Researcher: The target is small ribosomal subunit protein bS6 from Alphaproteobacteria: MPLYEHVLIARQDLSNAQAESLVEHFGTVLSDNGGTLVDSEYWGVKTMAYKIKKNRKGHYAMMRTDAPAPAVQEMERLMRLHDDVMRVMTIKVDAHEDGPSVQMQKRDERRERR

The starting minibinder is: GLRKEIDELYEYYGVDEIPARFAVQDYLEEEGINPEVLDYEISEALRRRIKRRVKEIIKELLQ

Predicted structure:
């Protein structure tokens, strides 16, 4: 089955727990449609806008998935309709990397410094 | 494909790939282009047009 990585951005005013629950929710949507959530990461609150004049922020999370295209399409459809999801991006990949992403390593470095 | 080439540009210039990828997705959608084109073969003219915009986005991110 195809492999994907997804990045979603949730609205800033959610708690960290609420943002993490969104990932769990969409993982369930994926599994109900025949896919598998292989792994996920919560990256924290980050500035989101490339062409930012106002520096918007949101909760960033990543999902590594193994799913048929229709399952991904249904999950994406529901993500775009969800009031708390601001942005979503899906990229098909050839293989999932083992272990934490670069984004998690950057987050953990900030925590160690305090 | 073109996606891999673009990812190599992000690494070469040291930009964060996540905001760059969102910016490229926005550009493609504004142009009426399905972002999936980055994963398969497309015309040389379209390929050059996309790469030119990607380099502009990288410059803007580096500022």
């Amino acid at each position: 089955m195809p492999l994907y990585e997804h990045v979603l951005i949730a609205r800033q005013d959610l708690s960290n727990a609420q943002a993490e629950s969104l990932v769990e929710h969409f993982g369930t949507v994926l599994s109900d449609n025949g896919g598998t959530l292989v792994d996920s990461e919560y990256w924290g609150v980050k500035t989101m806008a490339y062409k930012i004049k106002k520096n918007r922020k949101g909760h960033y999370a990543m999902m590594r998935t193994d799913a048929p295209a229709p399952a991904v399409q249904e999950m994406e459809r529901l993500m775009r309709l969800h009031d708390d999801v601001m942005r979503v991006m899906t990229i098909k990949v050839d293989a999932h990397e083992d272990g934490p992403s670069v984004q998690m390593q950057k987050r953990d470095e900030r925590r160690e410094r305090r | 494909g073109l996606r891999k080439e673009i990812d190599e540009l992000y690494e070469y210039y040291g930009v964060d790939e996540i905001p760059a990828r969102f910016a490229v997705q926005d550009y493609l959608e504004e142009e009426g282009i399905n972002p999936e084109v980055l994963d398969y073969e497309i015309s040389e003219a379209l390929r050059r047009r996309i790469k030119r915009r990607v380099k502009e986005i990288i410059k803007e991110l580096l500022q």

Modeller: All structures and effects on binding here are computed predictions, not measurements.

Researcher: Is binding to the target worse or better with F22Q and I57Q?

Modeller: Far worse, as predicted. Binder Phe22 rests on target strand residues Val7, Ile9, Arg87, Val88 and Met89, and binder Ile57 on target Tyr50. The variant cannot be placed reliably. Polar glutamines probably suit these largely hydrophobic surfaces poorly, though either could be responsible.

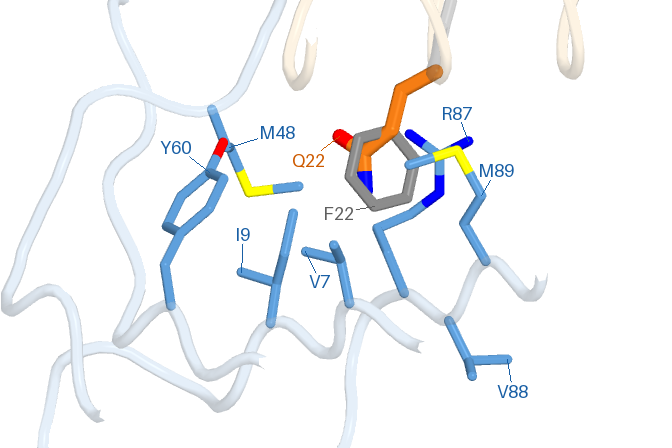
F22Q laid onto the earlier pose near target Val7, Ile9 and Met89, with the old side chain gray, the new orange and target residues blue. These views use one predicted model apiece and draw its polar contacts as dashes; a bond that most other predictions lack is treated as absent in the text.

Researcher: Does Q25F do anything to binding at all?

Modeller: Yes, it weakens predicted binding. Gln25, in binder helix 2, hydrogen-bonds to the backbone of target Val88 and leans on Met89. Phenylalanine's side chain cannot make that bond, which may explain why no dependable pose emerges.

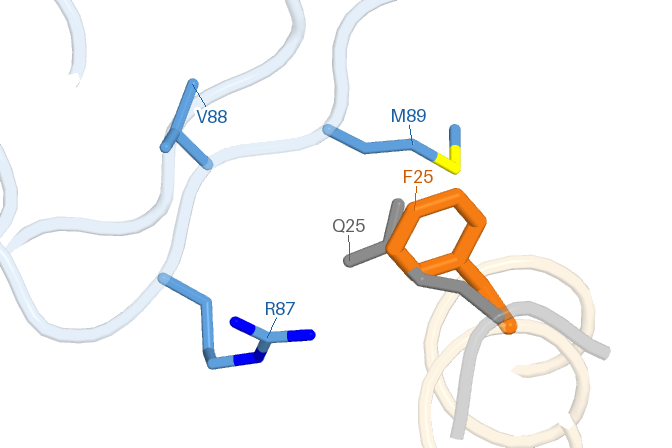
Q25F beside target Arg87, Val88 and Met89.

Researcher: I'm thinking about P19D with E36R. Worth it?

Modeller: Probably, yes. A gain is predicted, making this the parent sequence. Unlike the proline, Asp19 in binder helix 2 rests against target Ala49. Binder position 36 has no stable contact before or after, and Asp16 loses its hydrogen bond to target Gln103. Neither substitution can take sole credit.

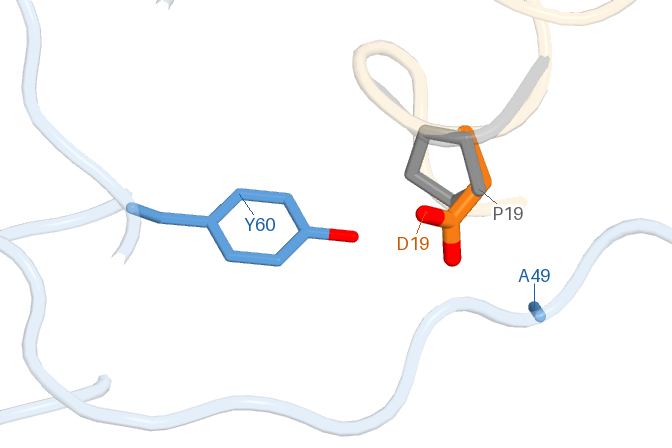
P19D beside target Ala49 and Tyr60.

Researcher: Tell me whether K4Y with L61W binds better or worse than the parent sequence.

Modeller: Worse, by prediction. Binder position 4 stays off the interface. Trp61 in helix 4 keeps leucine's contact with target Tyr50 and adds Ala49, but binder Glu60 loses its hydrogen bond and packing with that tyrosine. The bulkier ring may crowd its neighbour.

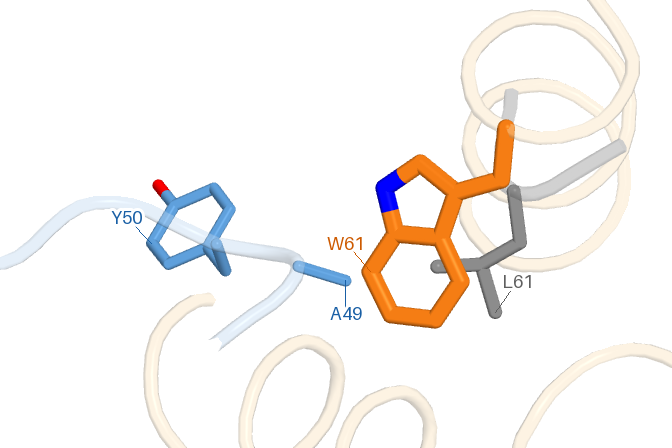
L61W beside target Ala49 and Tyr50.

Researcher: Is binding worse or better with Y27W?

Modeller: Neither; predicted binding is about unchanged, so the parent sequence stays. Although binder position 27 lies in the interface helix, neither aromatic side chain steadily engages the target.

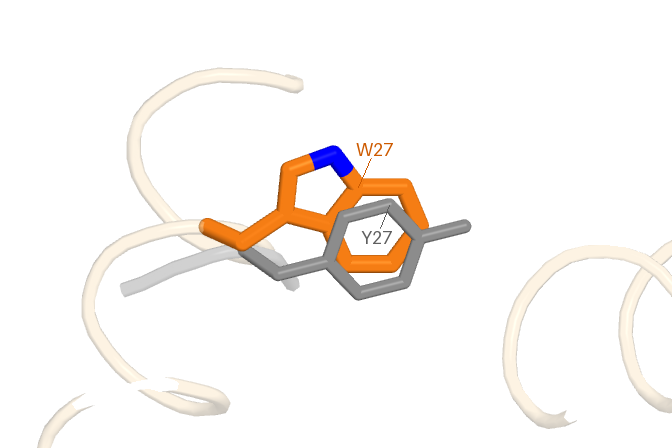
Y27W, with no target residue close enough to draw.

Researcher: Does A45K do anything to binding?

Modeller: Not really; it is modelled as roughly neutral and is not kept. Neither residue at this helix 4 position holds a target contact. Binder Glu60 again lets go of target Tyr50, suggesting that this loss alone does not explain the K4Y and L61W result.

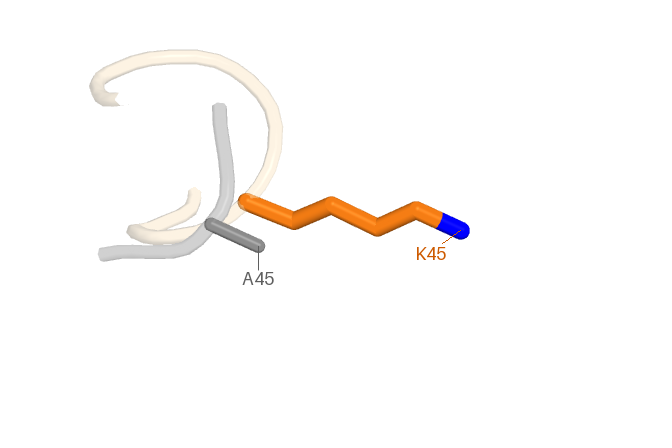
A45K, with no target residue near enough to show.

Researcher: What about I6L with A45E? Worth it?

Modeller: Probably, yes. Binding is predicted to improve, and both enter the parent sequence. Neither binder position, in helices 1 and 4, has a lasting target contact before or after, so contacts do not explain the gain.

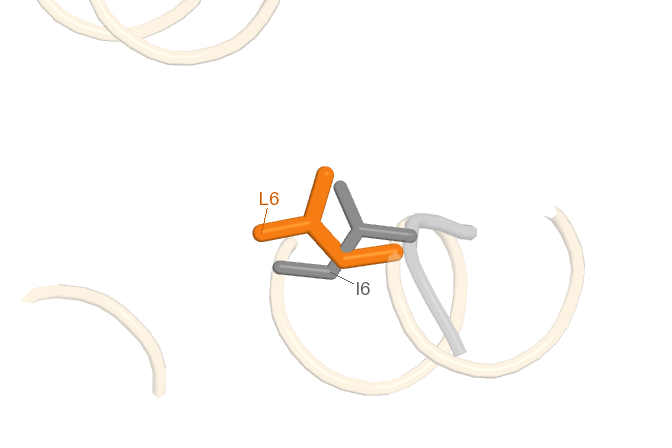
I6L, with no target residue within drawing range.

Researcher: Tell me whether D19P with R36D leaves binding better or worse.

Modeller: Worse, in the prediction. Binder position 19 trades target Ala49 for Met48, and other contacts rearrange. In the parent sequence, Arg36 of helix 3 now forms a salt bridge with target Glu76. Negatively charged aspartate loses it, a plausible contributor.

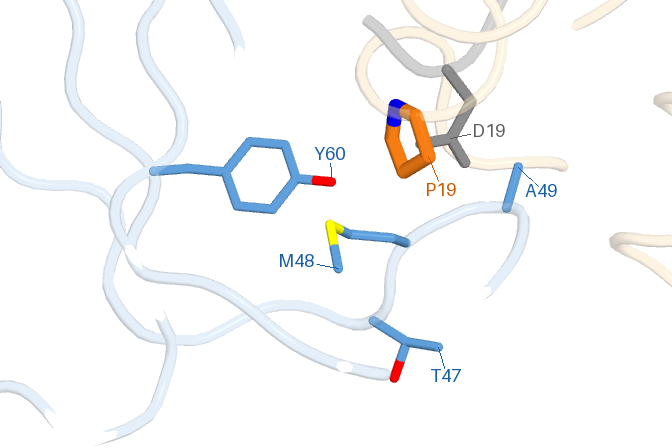
D19P beside target Met48 and Ala49.

Researcher: Is binding worse or better with D39F?

Modeller: Better, by prediction, and it joins the parent sequence. Asp39 in binder helix 3 only grazes target Lys92, whereas phenylalanine lies against Tyr4, Thr90, Ile91 and Lys92. The ring probably buries strand surface that a short, charged side chain cannot. Binder Arg36 also gains packing against target Gln73.

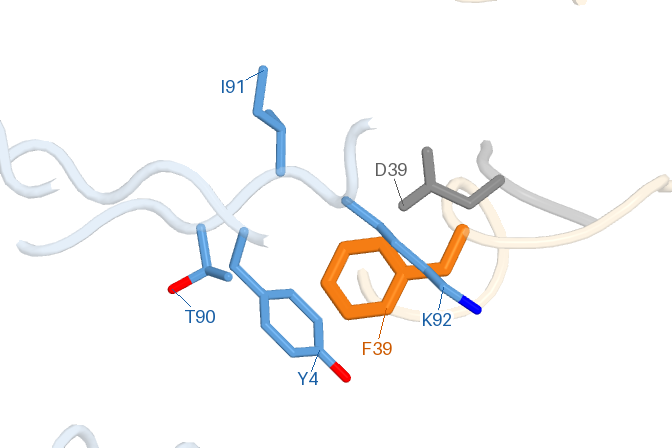
D39F beside target Tyr4, Thr90, Ile91 and Lys92.

Researcher: Does R36E change binding at all?

Modeller: Yes, it greatly weakens predicted binding. Binder Arg36 touches target Gln73 and pairs with Glu76; glutamate pairs with target Lys92 instead. Binder Phe39 slides off target Tyr4, Thr90 and Ile91 towards Val93 and Asp94. The reversed charge seems to draw helix 3 out of place.

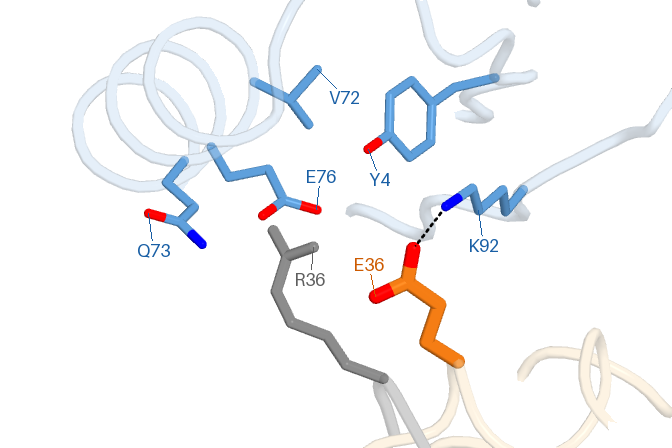
R36E among target Gln73, Glu76 and Lys92.

Researcher: Would R36M be worth it?

Modeller: Probably not; binding is predicted to fall sharply. Methionine loses arginine's contacts and only brushes target Tyr4, Thr90 and Lys92, while binder Arg3 and Phe39 lose packing. A long side chain without the positive charge appears insufficient.

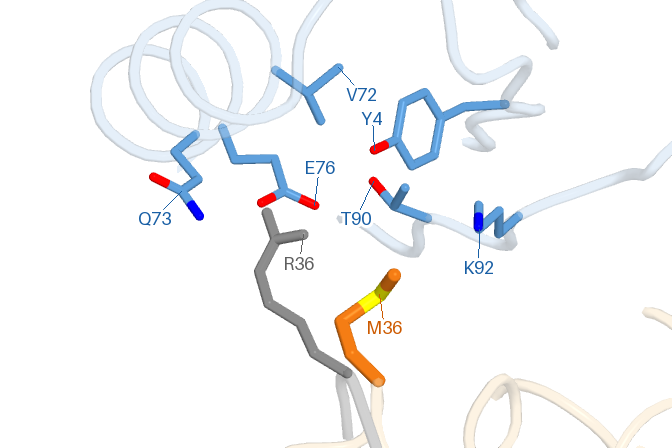
R36M among target Tyr4, Glu76, Thr90 and Lys92.

Researcher: Tell me whether F39D with R53K binds better or worse than the parent sequence.

Modeller: Much worse, as modelled. Binder Asp39 loses the ring's strand contacts, and Arg36 leaves target Gln73. Binder position 53 has no steady contact either way. Lost packing is a likely cause, but this step does not isolate it.

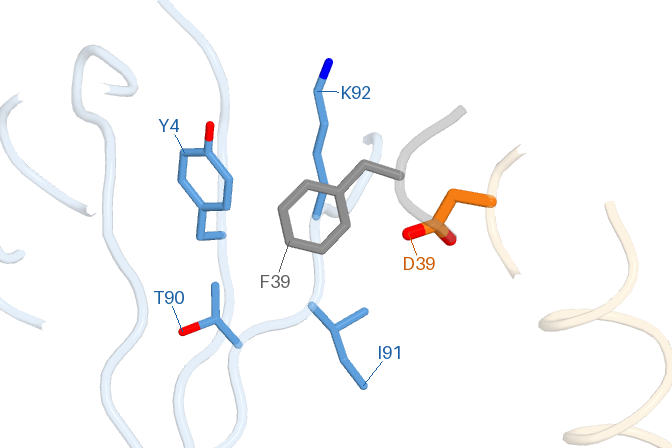
F39D beside target Tyr4, Thr90, Ile91 and Lys92.

Researcher: Is binding worse or better with D16T and F39I?

Modeller: Far worse, by prediction. Binder loop residue Asp16 has its hydrogen bond to target Gln103 again in the parent sequence; threonine scarcely reaches it. The pose shifts, with binder Ile39 meeting target Tyr4, Ala69, Val72 and Gln73 and making a backbone hydrogen bond to Tyr4. Binder helix 1 gains contacts, but Arg36 loses its salt bridge. Branched isoleucine may be a poor replacement for a flat ring.

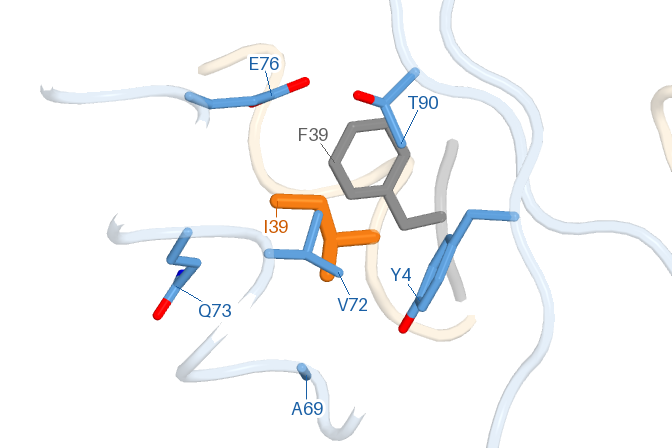
F39I near target Tyr4, Ala69, Val72 and Gln73, with the old binder laid onto the new pose.

Researcher: Do R3K and I18V do anything to binding?

Modeller: Yes, predicted binding drops steeply. Binder Arg3 rests on target Ile91, which lysine only skims. Binder Val18 keeps isoleucine's contacts with target Trp43, Tyr60 and Gln103 but loses Val7, and binder Arg36 leaves target Gln73. Both replacements are shorter, so reach may matter at either position.

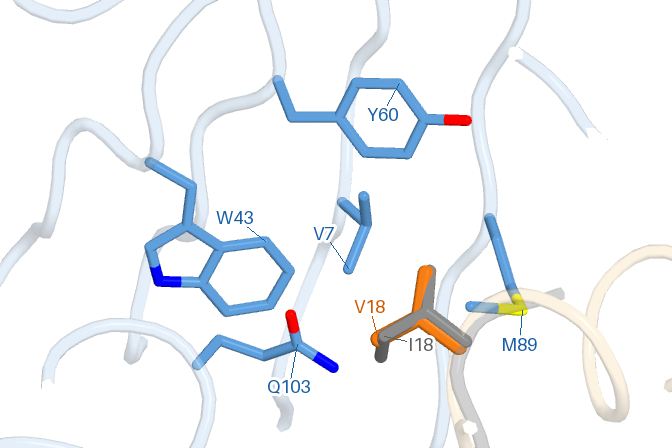
I18V among target Val7, Trp43, Tyr60 and Gln103.

Researcher: I'm thinking about R36E with F39D. Worth it?

Modeller: Probably not; weaker binding is expected. Both binder positions lose their contacts, including the bridge to target Glu76 and the strand packing. The fall is smaller than with R36E alone, so the effects do not simply add.

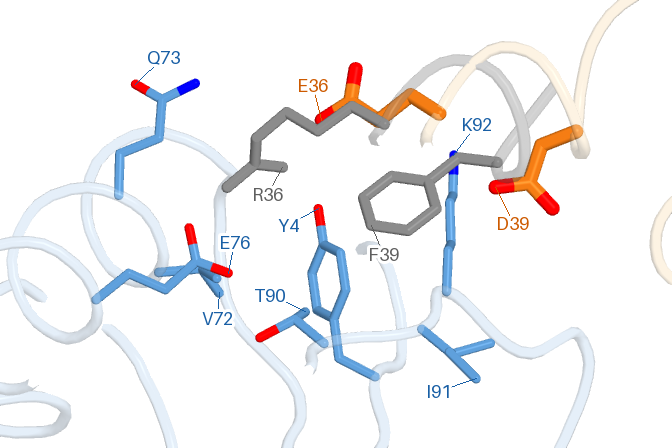
F39D and R36E near target Tyr4, Glu76 and Lys92.

Researcher: Tell me whether D26S with F39Y leaves binding better or worse.

Modeller: Far worse, as computed. Binder position 26 trades a salt bridge with target Arg87 for a hydrogen bond. Binder Tyr39 keeps target Ile91 and Lys92 and hydrogen-bonds to the latter's backbone, but leaves Tyr4 and Thr90. The lost charge, the added hydroxyl or both could be responsible.

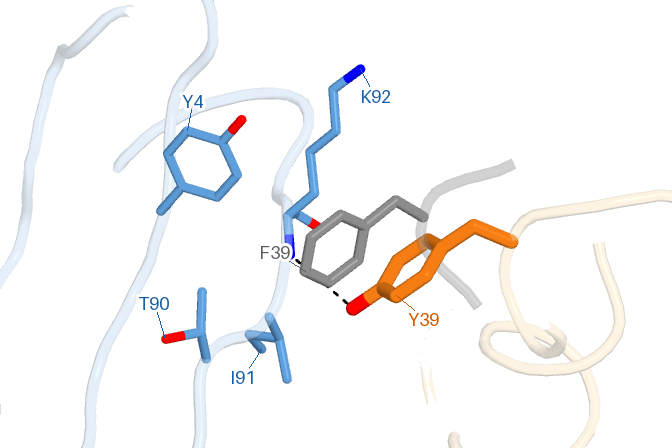
F39Y beside target Tyr4, Thr90, Ile91 and Lys92.

Researcher: Is binding worse or better with L6I and R53K?

Modeller: Far worse, in the prediction. Binder position 6 remains off the interface, and Lys53 grazes target Tyr50, where arginine has no steady hold. Binder Ala23, Ile57 and Leu61 even gain packing around target Ala49 and Tyr50, so the contacts leave this drop unexplained.

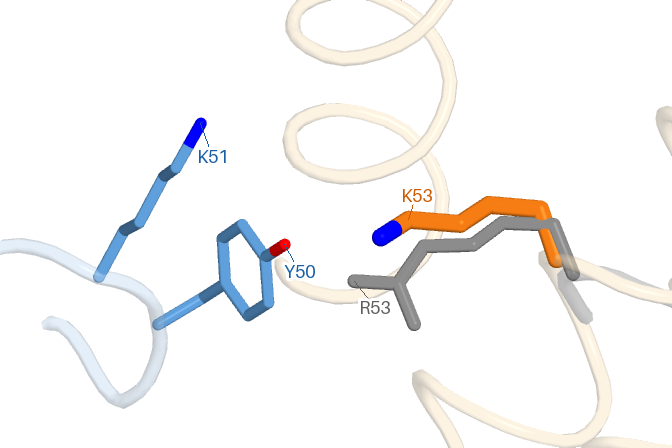
R53K beside target Tyr50 and Lys51.

Researcher: Which design is best overall?

Modeller: The one carrying I6L, P19D, E36R, D39F and A45E, with a confidently modelled interface and far better predicted binding than the start: GLRKELDELYEYYGVDEIDARFAVQDYLEEEGINPRVLFYEISEELRRRIKRRVKEIIKELLQ

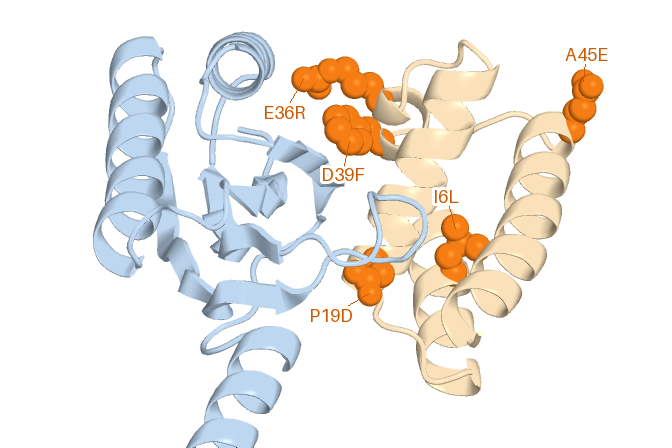
The final complex, with the target pale blue, the binder pale orange and side chains that differ from the start as orange spheres.

Researcher: What does this target want from a binder?

Modeller: The predictions favor hydrophobic side chains over its strands: binder Ile18 and Phe22 around target Val7, and binder Phe39 against target Tyr4 and Thr90 to Lys92. They also favor binder Gln25 bonding to the backbone of target Val88, and a positive Arg36 facing target Glu76. Binder Asp26 and Glu30 pair with target Arg87 and Lys51, binder Arg3 and Arg21 cover target Ile91, and binder Asp16 and Asp19 meet target Gln103 and Ala49.

Single substitutions support binder Gln25, Arg36 and Phe39; the rest is inferred from paired changes or contacts. The predictions disfavor phenylalanine at 25, an acid or methionine at 36 and aspartate at 39. Even conservative pairs of substitutions can cost much predicted binding, sometimes despite added contacts.